Designing a minibinder against HemG

A tyrosine sat in the middle of the binding site, with an oily patch on one side and a histidine-bearing loop on the other. It belonged to our target, HemG, the oxygen-independent protoporphyrinogen IX oxidase from Patulibacter.

The target sequence: MSEKPCLVLYASNHGHTRKIASRIAQRLRDAQVAVVVTDVVDGVSIDLADYGLVVIGGSVHAGHHQRPLVSWMRQRAEALNARPTAVFSVSLTQSDAGDEGQETAKGYLDALLADSGVRPTRSVRFAGALQYREYNVAIRWIMRRIARKQGLPTDTSHDVDLTDWDDVDRFAEAIGDLVLVAGRVT

The starting binder, 64 residues long: NNSLSSSSEQRLLKMSLKPLQAYDRAGAELYRASGGDDDDDDDEEEVEAKQIAAALKAANEVLR

Computed backbone of the complex, before any changes:
Amino acid sequence: MSEKPCLVLYASNHGHTRKIASRIAQRLRDAQVAVVVTDVVDGVSIDLADYGLVVIGGSVHAGHHQRPLVSWMRQRAEALNARPTAVFSVSLTQSDAGDEGQETAKGYLDALLADSGVRPTRSVRFAGALQYREYNVAIRWIMRRIARKQGLPTDTSHDVDLTDWDDVDRFAEAIGDLVLVAGRVT
Amino acid sequence: NNSLSSSSEQRLLKMSLKPLQAYDRAGAELYRASGGDDDDDDDEEEVEAKQIAAALKAANEVLR
Repeated sequence: MSEKPCLVLYASNHGHTRKIASRIAQRLRDAQVAVVVTDVVDGVSIDLADYGLVVIGGSVHAGHHQRPLVSWMRQRAEALNARPTAVFSVSLTQSDAGDEGQETAKGYLDALLADSGVRPTRSVRFAGALQYREYNVAIRWIMRRIARKQGLPTDTSHDVDLTDWDDVDRFAEAIGDLVLVAGRVT
Repeated sequence: NNSLSSSSEQRLLKMSLKPLQAYDRAGAELYRASGGDDDDDDDEEEVEAKQIAAALKAANEVLR
């Protein structure tokens, strides 16, 4: 039983990070936590005093997180650092199981936290989706050339979901427990 | 973890990761060098060209 809702604030270019944010919100609601889900573009009017837990997520595009997300976090870093805060970072590179890929994806998350000054209670990285519409015609041409040379289909009409949704659910459960622990102190 | 993709899509993903990672890595390096300021239109065109060149180089290596 929570008196204040959780805020889930996200930045998403093509919808996949929004899907992850919505899944986290649904799992928190299943655990009886009231949740408000907000796109960062609507986040200017947010008063953090209204929320008991803040979950923030964005995605990596062209090697960095969305500038509106970084700016929103930076402007509010002191308030965010004074309360339970969780951060998730979505990237294609997270889908690369190799050590270099994992270190690169970690670097993107570390840069978000350093640039914003936010020190969350918990953070996580998720693999996102391969979304062909994200890339300009030159990059899509390169990818289709690879497909042709390898004898693979060149159909790029749909996204490829790379997300480990069980991992998303585990993260939502873990941050839901933060609300329960905080409630016990009072 | 994700088994919803066809085997052709997973192979294309594996072959495409290096060019796409090269694209992103070039972007991250240029973003850090600019201090996160990317309002200059000329800089955006130069950044994009460097990202595409990095992706093409990586794609050519994958295809050897």

The binder had two helices joined by an acidic loop. Its first helix crossed that tyrosine, Y135, the loop lay near the target's R67, and the second helix ran along the target's I139, I142 and I146. Every structure here, and every judgment that binding rose, fell or held, came from computation and not from experiment. All mutations were in the binder, each mutant being built on the best design so far and compared with it.

1. We began with L13V+P19V+L56R. L13 had rested against the target's L162, P19 had grazed I146, and L56 had leaned on I142. Predicted affinity was much higher, and all three were kept. V13 now met L130 and V160, V19 settled against M143 and I146, and R56 only brushed I142. Replacing a mid-helix proline plausibly steadied the helix while adding hydrophobic contact, though the credit could not be divided.

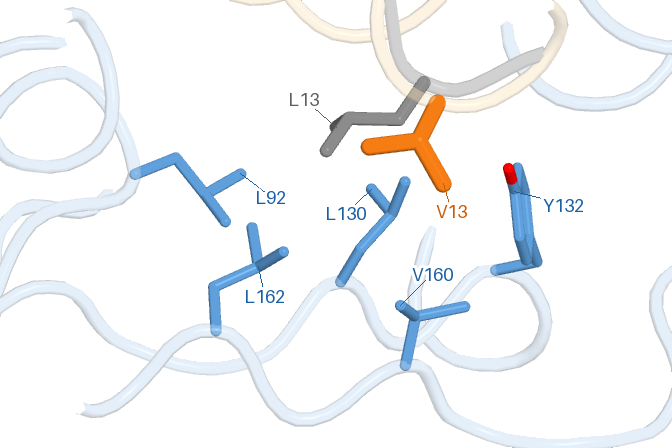
L13V among the target's L130, V160 and L162, with the old side chain gray, the new one orange and target residues blue. The close-ups each come from a single predicted structure, whose polar contacts are dashed; some don't hold up in repeat predictions, and the text doesn't count them.

2. In L17D+E48K, the leucine had nestled against the target's L92 and L162, and the glutamate had hydrogen-bonded to N136. Predicted affinity decreased sharply, and the pair was dropped. The model could no longer place the binder reliably. Putting a carboxylate among leucines was probably costly, but the charge reversal at 48 may also have mattered.

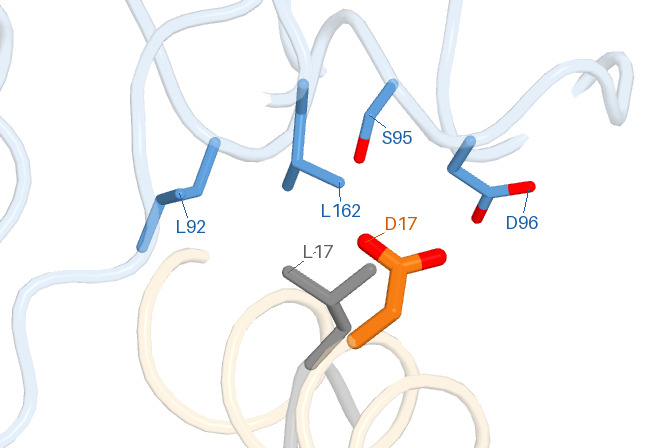
L17D laid onto the earlier design's pose, near the target's L92, S95, D96 and L162.

3. A49R replaced a second-helix alanine that had no lasting contact with the target. Predicted affinity was essentially unchanged, so alanine stayed. The arginine found no partner either.

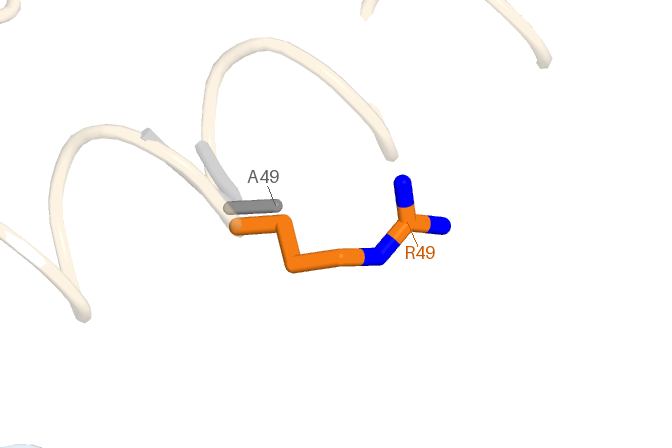
A49R, with no target residue close enough to draw.

4. Next came S16R+D38P. S16 had hydrogen-bonded to the target's Y132 and touched M143, while D38, in the loop, had only skimmed R67. Predicted affinity increased, and both were carried forward. R16 kept the bond to Y132, lay along Y132 and M143, and added a hydrogen bond to the M143 backbone. P38 sat against R67. Arginine's long stem and polar tip seemed to suit this mixed surface, and proline may have stiffened the loop; either could have supplied the gain.

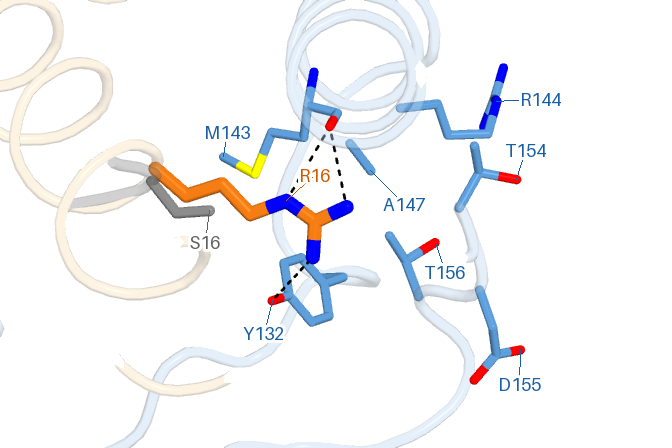
S16R with the target's Y132, M143, R144 and A147.

5. K14R+D42E swapped like charge for like at two positions that stood clear of the target. Predicted affinity held level, and neither was adopted. The new side chains also stayed out of the interface.

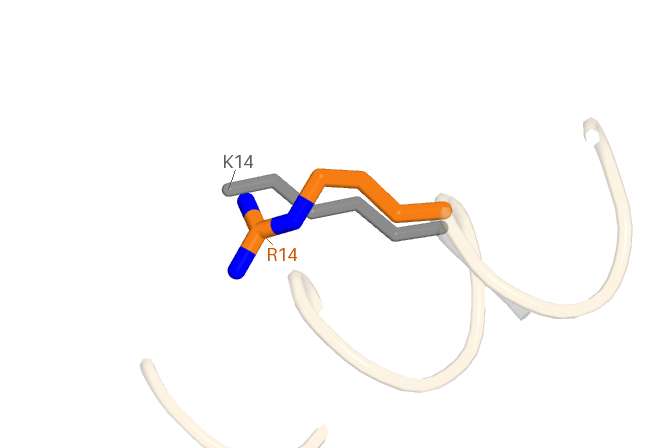
K14R, with no target residue within drawing range.

6. S8L+L20M+Y23Q altered the first helix. S8 had touched the target's L152, L20 had fitted against L92, Y135 and M143, and Y23 had spanned A62, Y135 and I139. Predicted affinity was far lower, and the mutant was discarded. L8 met P153 and M20 kept the leucine's partners, but Q23 retained only I139, and the binder's L12 slipped off I146 and A147. Losing the aromatic ring was a likely cause, though it was not tested alone.

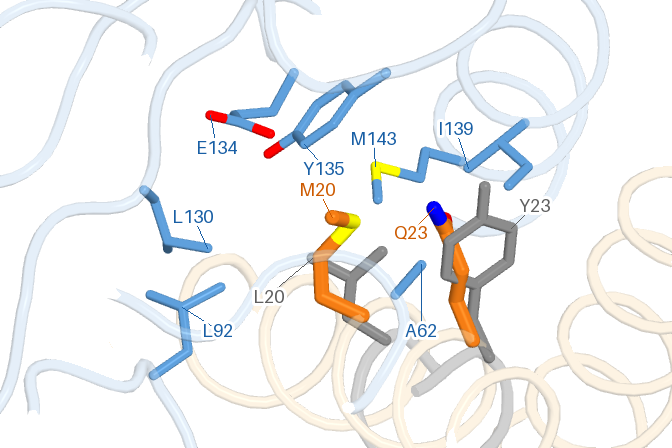
L20M and Y23Q beside the target's A62, L92, Y135, I139 and M143.

7. E44Q removed a charge near the start of the second helix, where the glutamate had no steady partner in this design. Predicted affinity stayed about the same, and E44 remained. Glutamine likewise made no persistent contact.

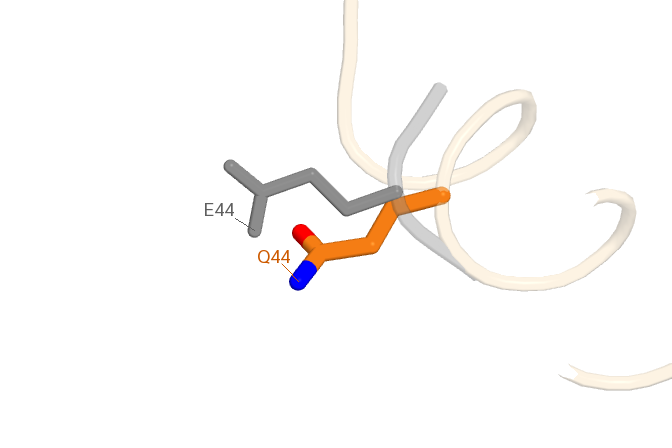
E44Q, with no target residue near enough to show.

8. N60D changed an asparagine that had hydrogen-bonded to the target's R145. There was no appreciable change in predicted affinity, so N60 was retained. The aspartate did form a salt bridge with R145, but an ion pair must pay for the water it displaces, and perhaps gained little over the hydrogen bond.

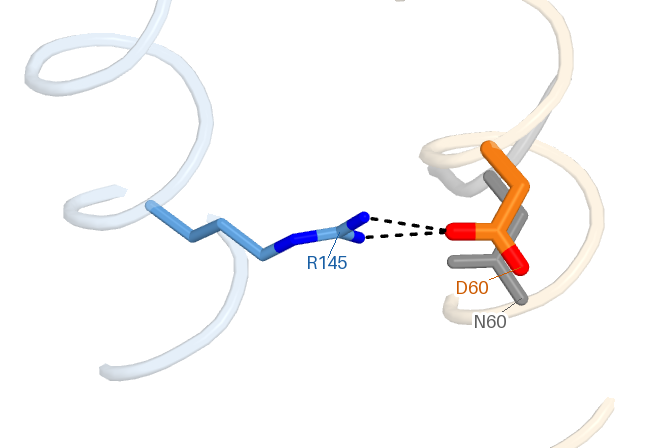
N60D next to the target's R145.

9. Q51S shortened a second-helix side chain that had just grazed the target's A62. Predicted affinity was higher, and this became the best design so far. Serine touched A62 just as lightly, so its own contacts did not explain the result. Elsewhere, the binder's Y23 now lay against H61 and hydrogen-bonded to it, while Q21 traded its hydrogen bond with the target's D96 for simple contact. The smaller residue may have let the binder settle closer to the histidine loop.

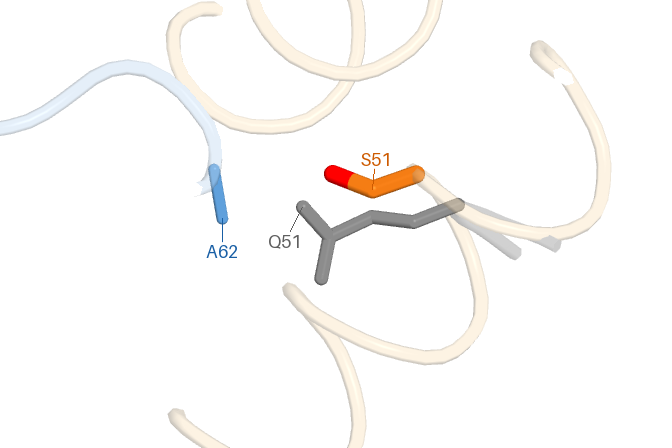
Q51S near the target's A62.

10. N2L put a leucine in the binder's N-terminal tail, where the asparagine had been away from the target. Predicted affinity did not shift noticeably, and the mutation was left out. The leucine found no target surface to cover.

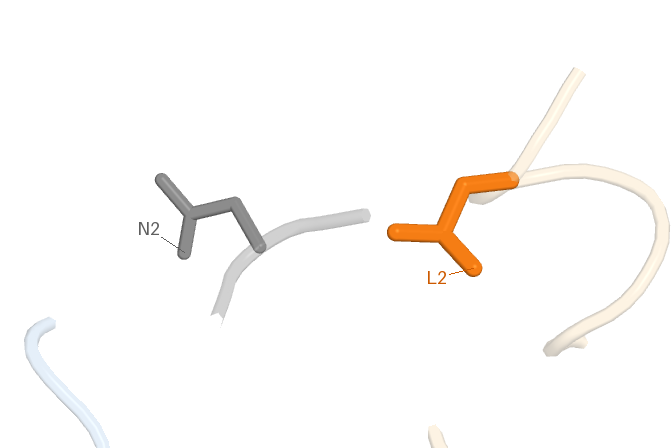
N2L, with the old binder laid onto the new pose and no target residue close enough to draw.

11. N2L+E44Q+N60D combined three earlier mutations. N2 had been free and N60 bonded to the target's R145, while E44, in the best design so far, now had a hydrogen bond to H64 and a salt bridge to R67. Predicted affinity was comparable, and none was kept. L2 remained free, D60 paired with R145, and Q44 merely brushed R67. The glutamate's polar contacts were apparently worth little.

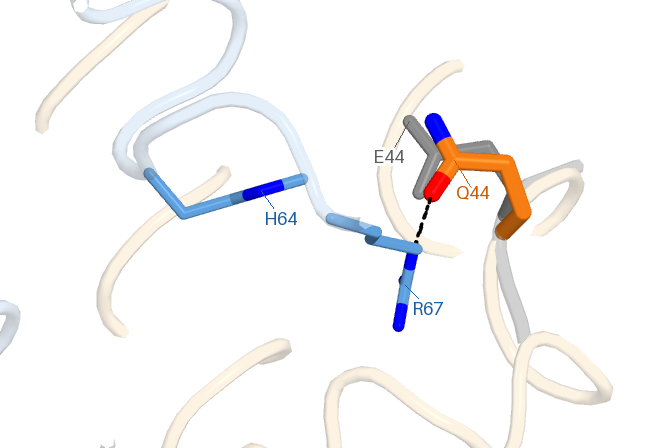
E44Q with the target's H64 and R67.

12. In Y23Q+A28S+R56K, Y23 had hydrogen-bonded to the target's H61 and touched A62, Y135 and I139. A28 had rested on G63 and Y108, and R56 had skimmed A138 and I142. Predicted affinity decreased greatly, and the set was abandoned. Q23 only grazed A62 and I139, S28 lost Y108, and K56 lay against I142. The binder's R16 also let go of Y132. This second large loss involving Y23Q strengthened the suspicion that the ring mattered, without proving it.

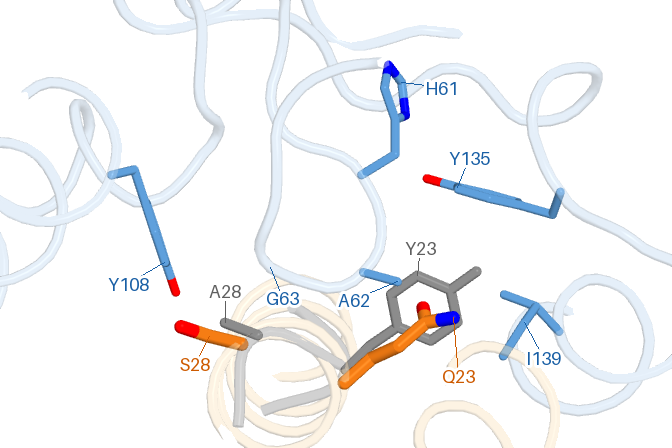
Y23Q and A28S among the target's H61, A62, G63, Y108, Y135 and I139.

13. S7P+E44Q paired a serine outside the interface with the glutamate that engaged the target's H64 and R67. Predicted affinity was preserved, with no gain, and both were set aside. P7 made no steady contact, and Q44 again only brushed R67. The proline was probably tolerated because it sat near the start of the helix, where it disrupts little.

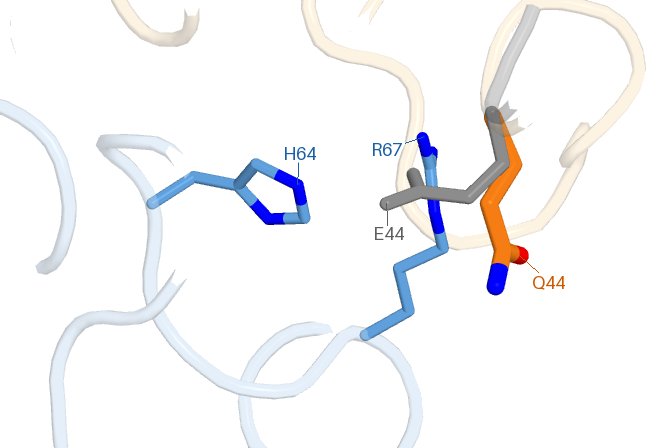
E44Q beside the target's H64 and R67.

14. D42E lengthened a loop residue that had no regular contact with the target. Predicted affinity was much as before, and D42 stayed. Glutamate remained unengaged too. A hydrogen bond appeared between the binder's R25 and the target's T104, without evident benefit.

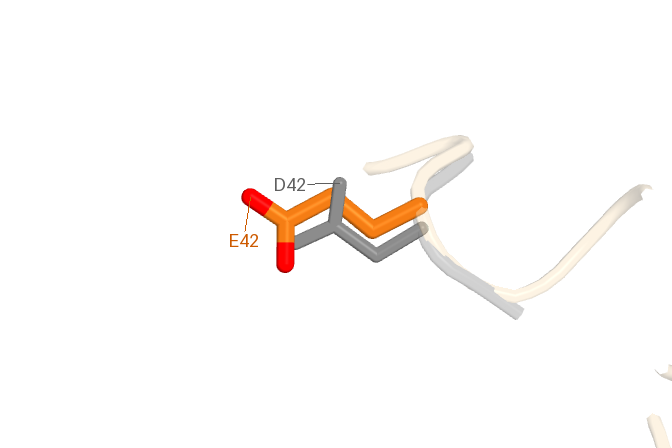
D42E, with no target residue close enough to appear.

15. D24H+A55K touched both helices. D24 had hydrogen-bonded to the backbone of the target's A62 and G63 and rested against Y108; A55 had lightly met I139 and I142. Predicted affinity was drastically lower, and neither was kept. No dependable binding arrangement emerged. Histidine probably could not reproduce the carboxylate's grip on the loop backbone, and lysine may have crowded the isoleucines with bulk and charge. Either might have been enough.

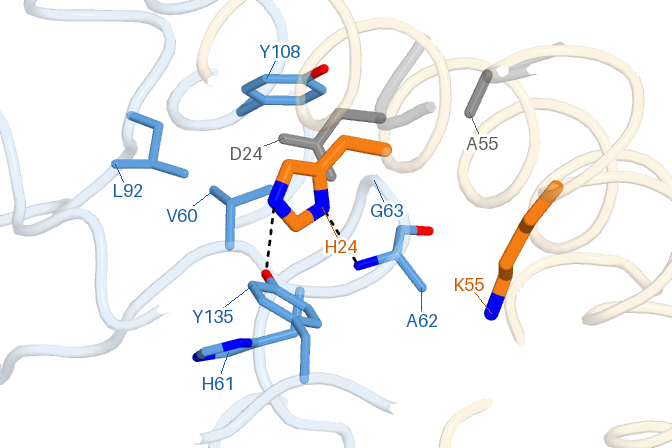
D24H and A55K, with the target's H61, A62, G63 and Y108 among the residues drawn.

16. In L17D+P38W, L17 had sat against the target's L92 and L162, and P38 had fitted among R67, V70, S71 and R74. Predicted affinity decreased, and the mutant was not retained. D17 lost both leucines, instead touching L130 and hydrogen-bonding to S95. W38 left the proline's niche for H64, with a backbone hydrogen bond to R67. Both lost fits could have contributed. Since the binder still docked, aspartate at 17 did not by itself always prevent a complex from being modelled.

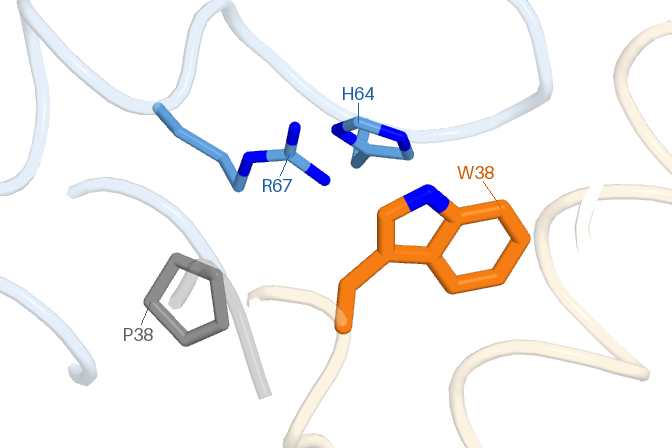
P38W near the target's H64 and R67, with the old binder laid onto the new pose.

17. L20M+Y31R+L63P changed three contact residues. L20 had met the target's L92, Y135 and M143, Y31 had lain against H64 and R67, and L63 had covered R145, I146 and K149. Predicted affinity decreased steeply, and all three were dropped. M20 lost Y135, as did the binder's Y23. R31 hydrogen-bonded to H64 but brought a positive charge close to R67, and P63 offered only a backbone hydrogen bond to Q150. Repulsion and lost hydrophobic contact were both plausible causes.

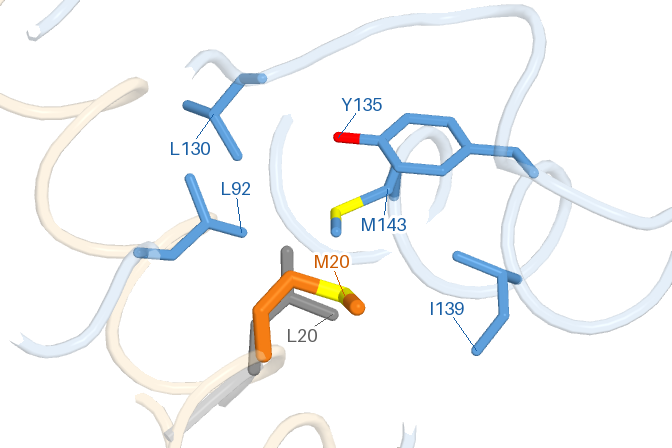
L20M among the target's L92, L130, Y135, I139 and M143.

The best design overall was mutant 9, carrying L13V+S16R+P19V+D38P+Q51S+L56R. Its predicted affinity was far higher than that of the starting binder, and its interface was modelled with confidence.

The final sequence: NNSLSSSSEQRLVKMRLKVLQAYDRAGAELYRASGGDPDDDDDEEEVEAKSIAAARKAANEVLR

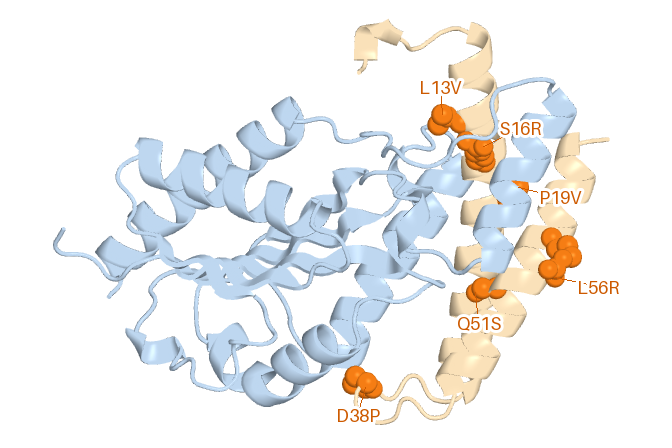
The whole final complex, with the target pale blue, the binder pale orange and the side chains that differ from the start as orange spheres.

So what did this target want? The predictions favored an unbroken first helix with a hydrophobic face: valines at binder positions 13 and 19 and leucines at 17 and 20, covering the target's L92, Y135, M143, V160 and L162. They favored polar groups with well-placed partners: arginine at 16 reaching Y132, tyrosine at 23 bridging H61 and Y135, and aspartate at 24 holding the backbone of A62 and G63. Further along, the preferred design had tyrosine at 31 and a compact proline at 38 against R67, a small serine at 51, and leucine at 63 over I146. Only the serine's benefit was isolated; the other preferences were inferred from grouped mutations.

The predictions argued, with the same caution, against charge at 17 or 55, losing the ring at 23 or the carboxylate at 24, bulk at 38, and a positive charge beside R67. Making or breaking salt bridges at 60 and 44, or changing residues away from the target, left predicted affinity about where it was.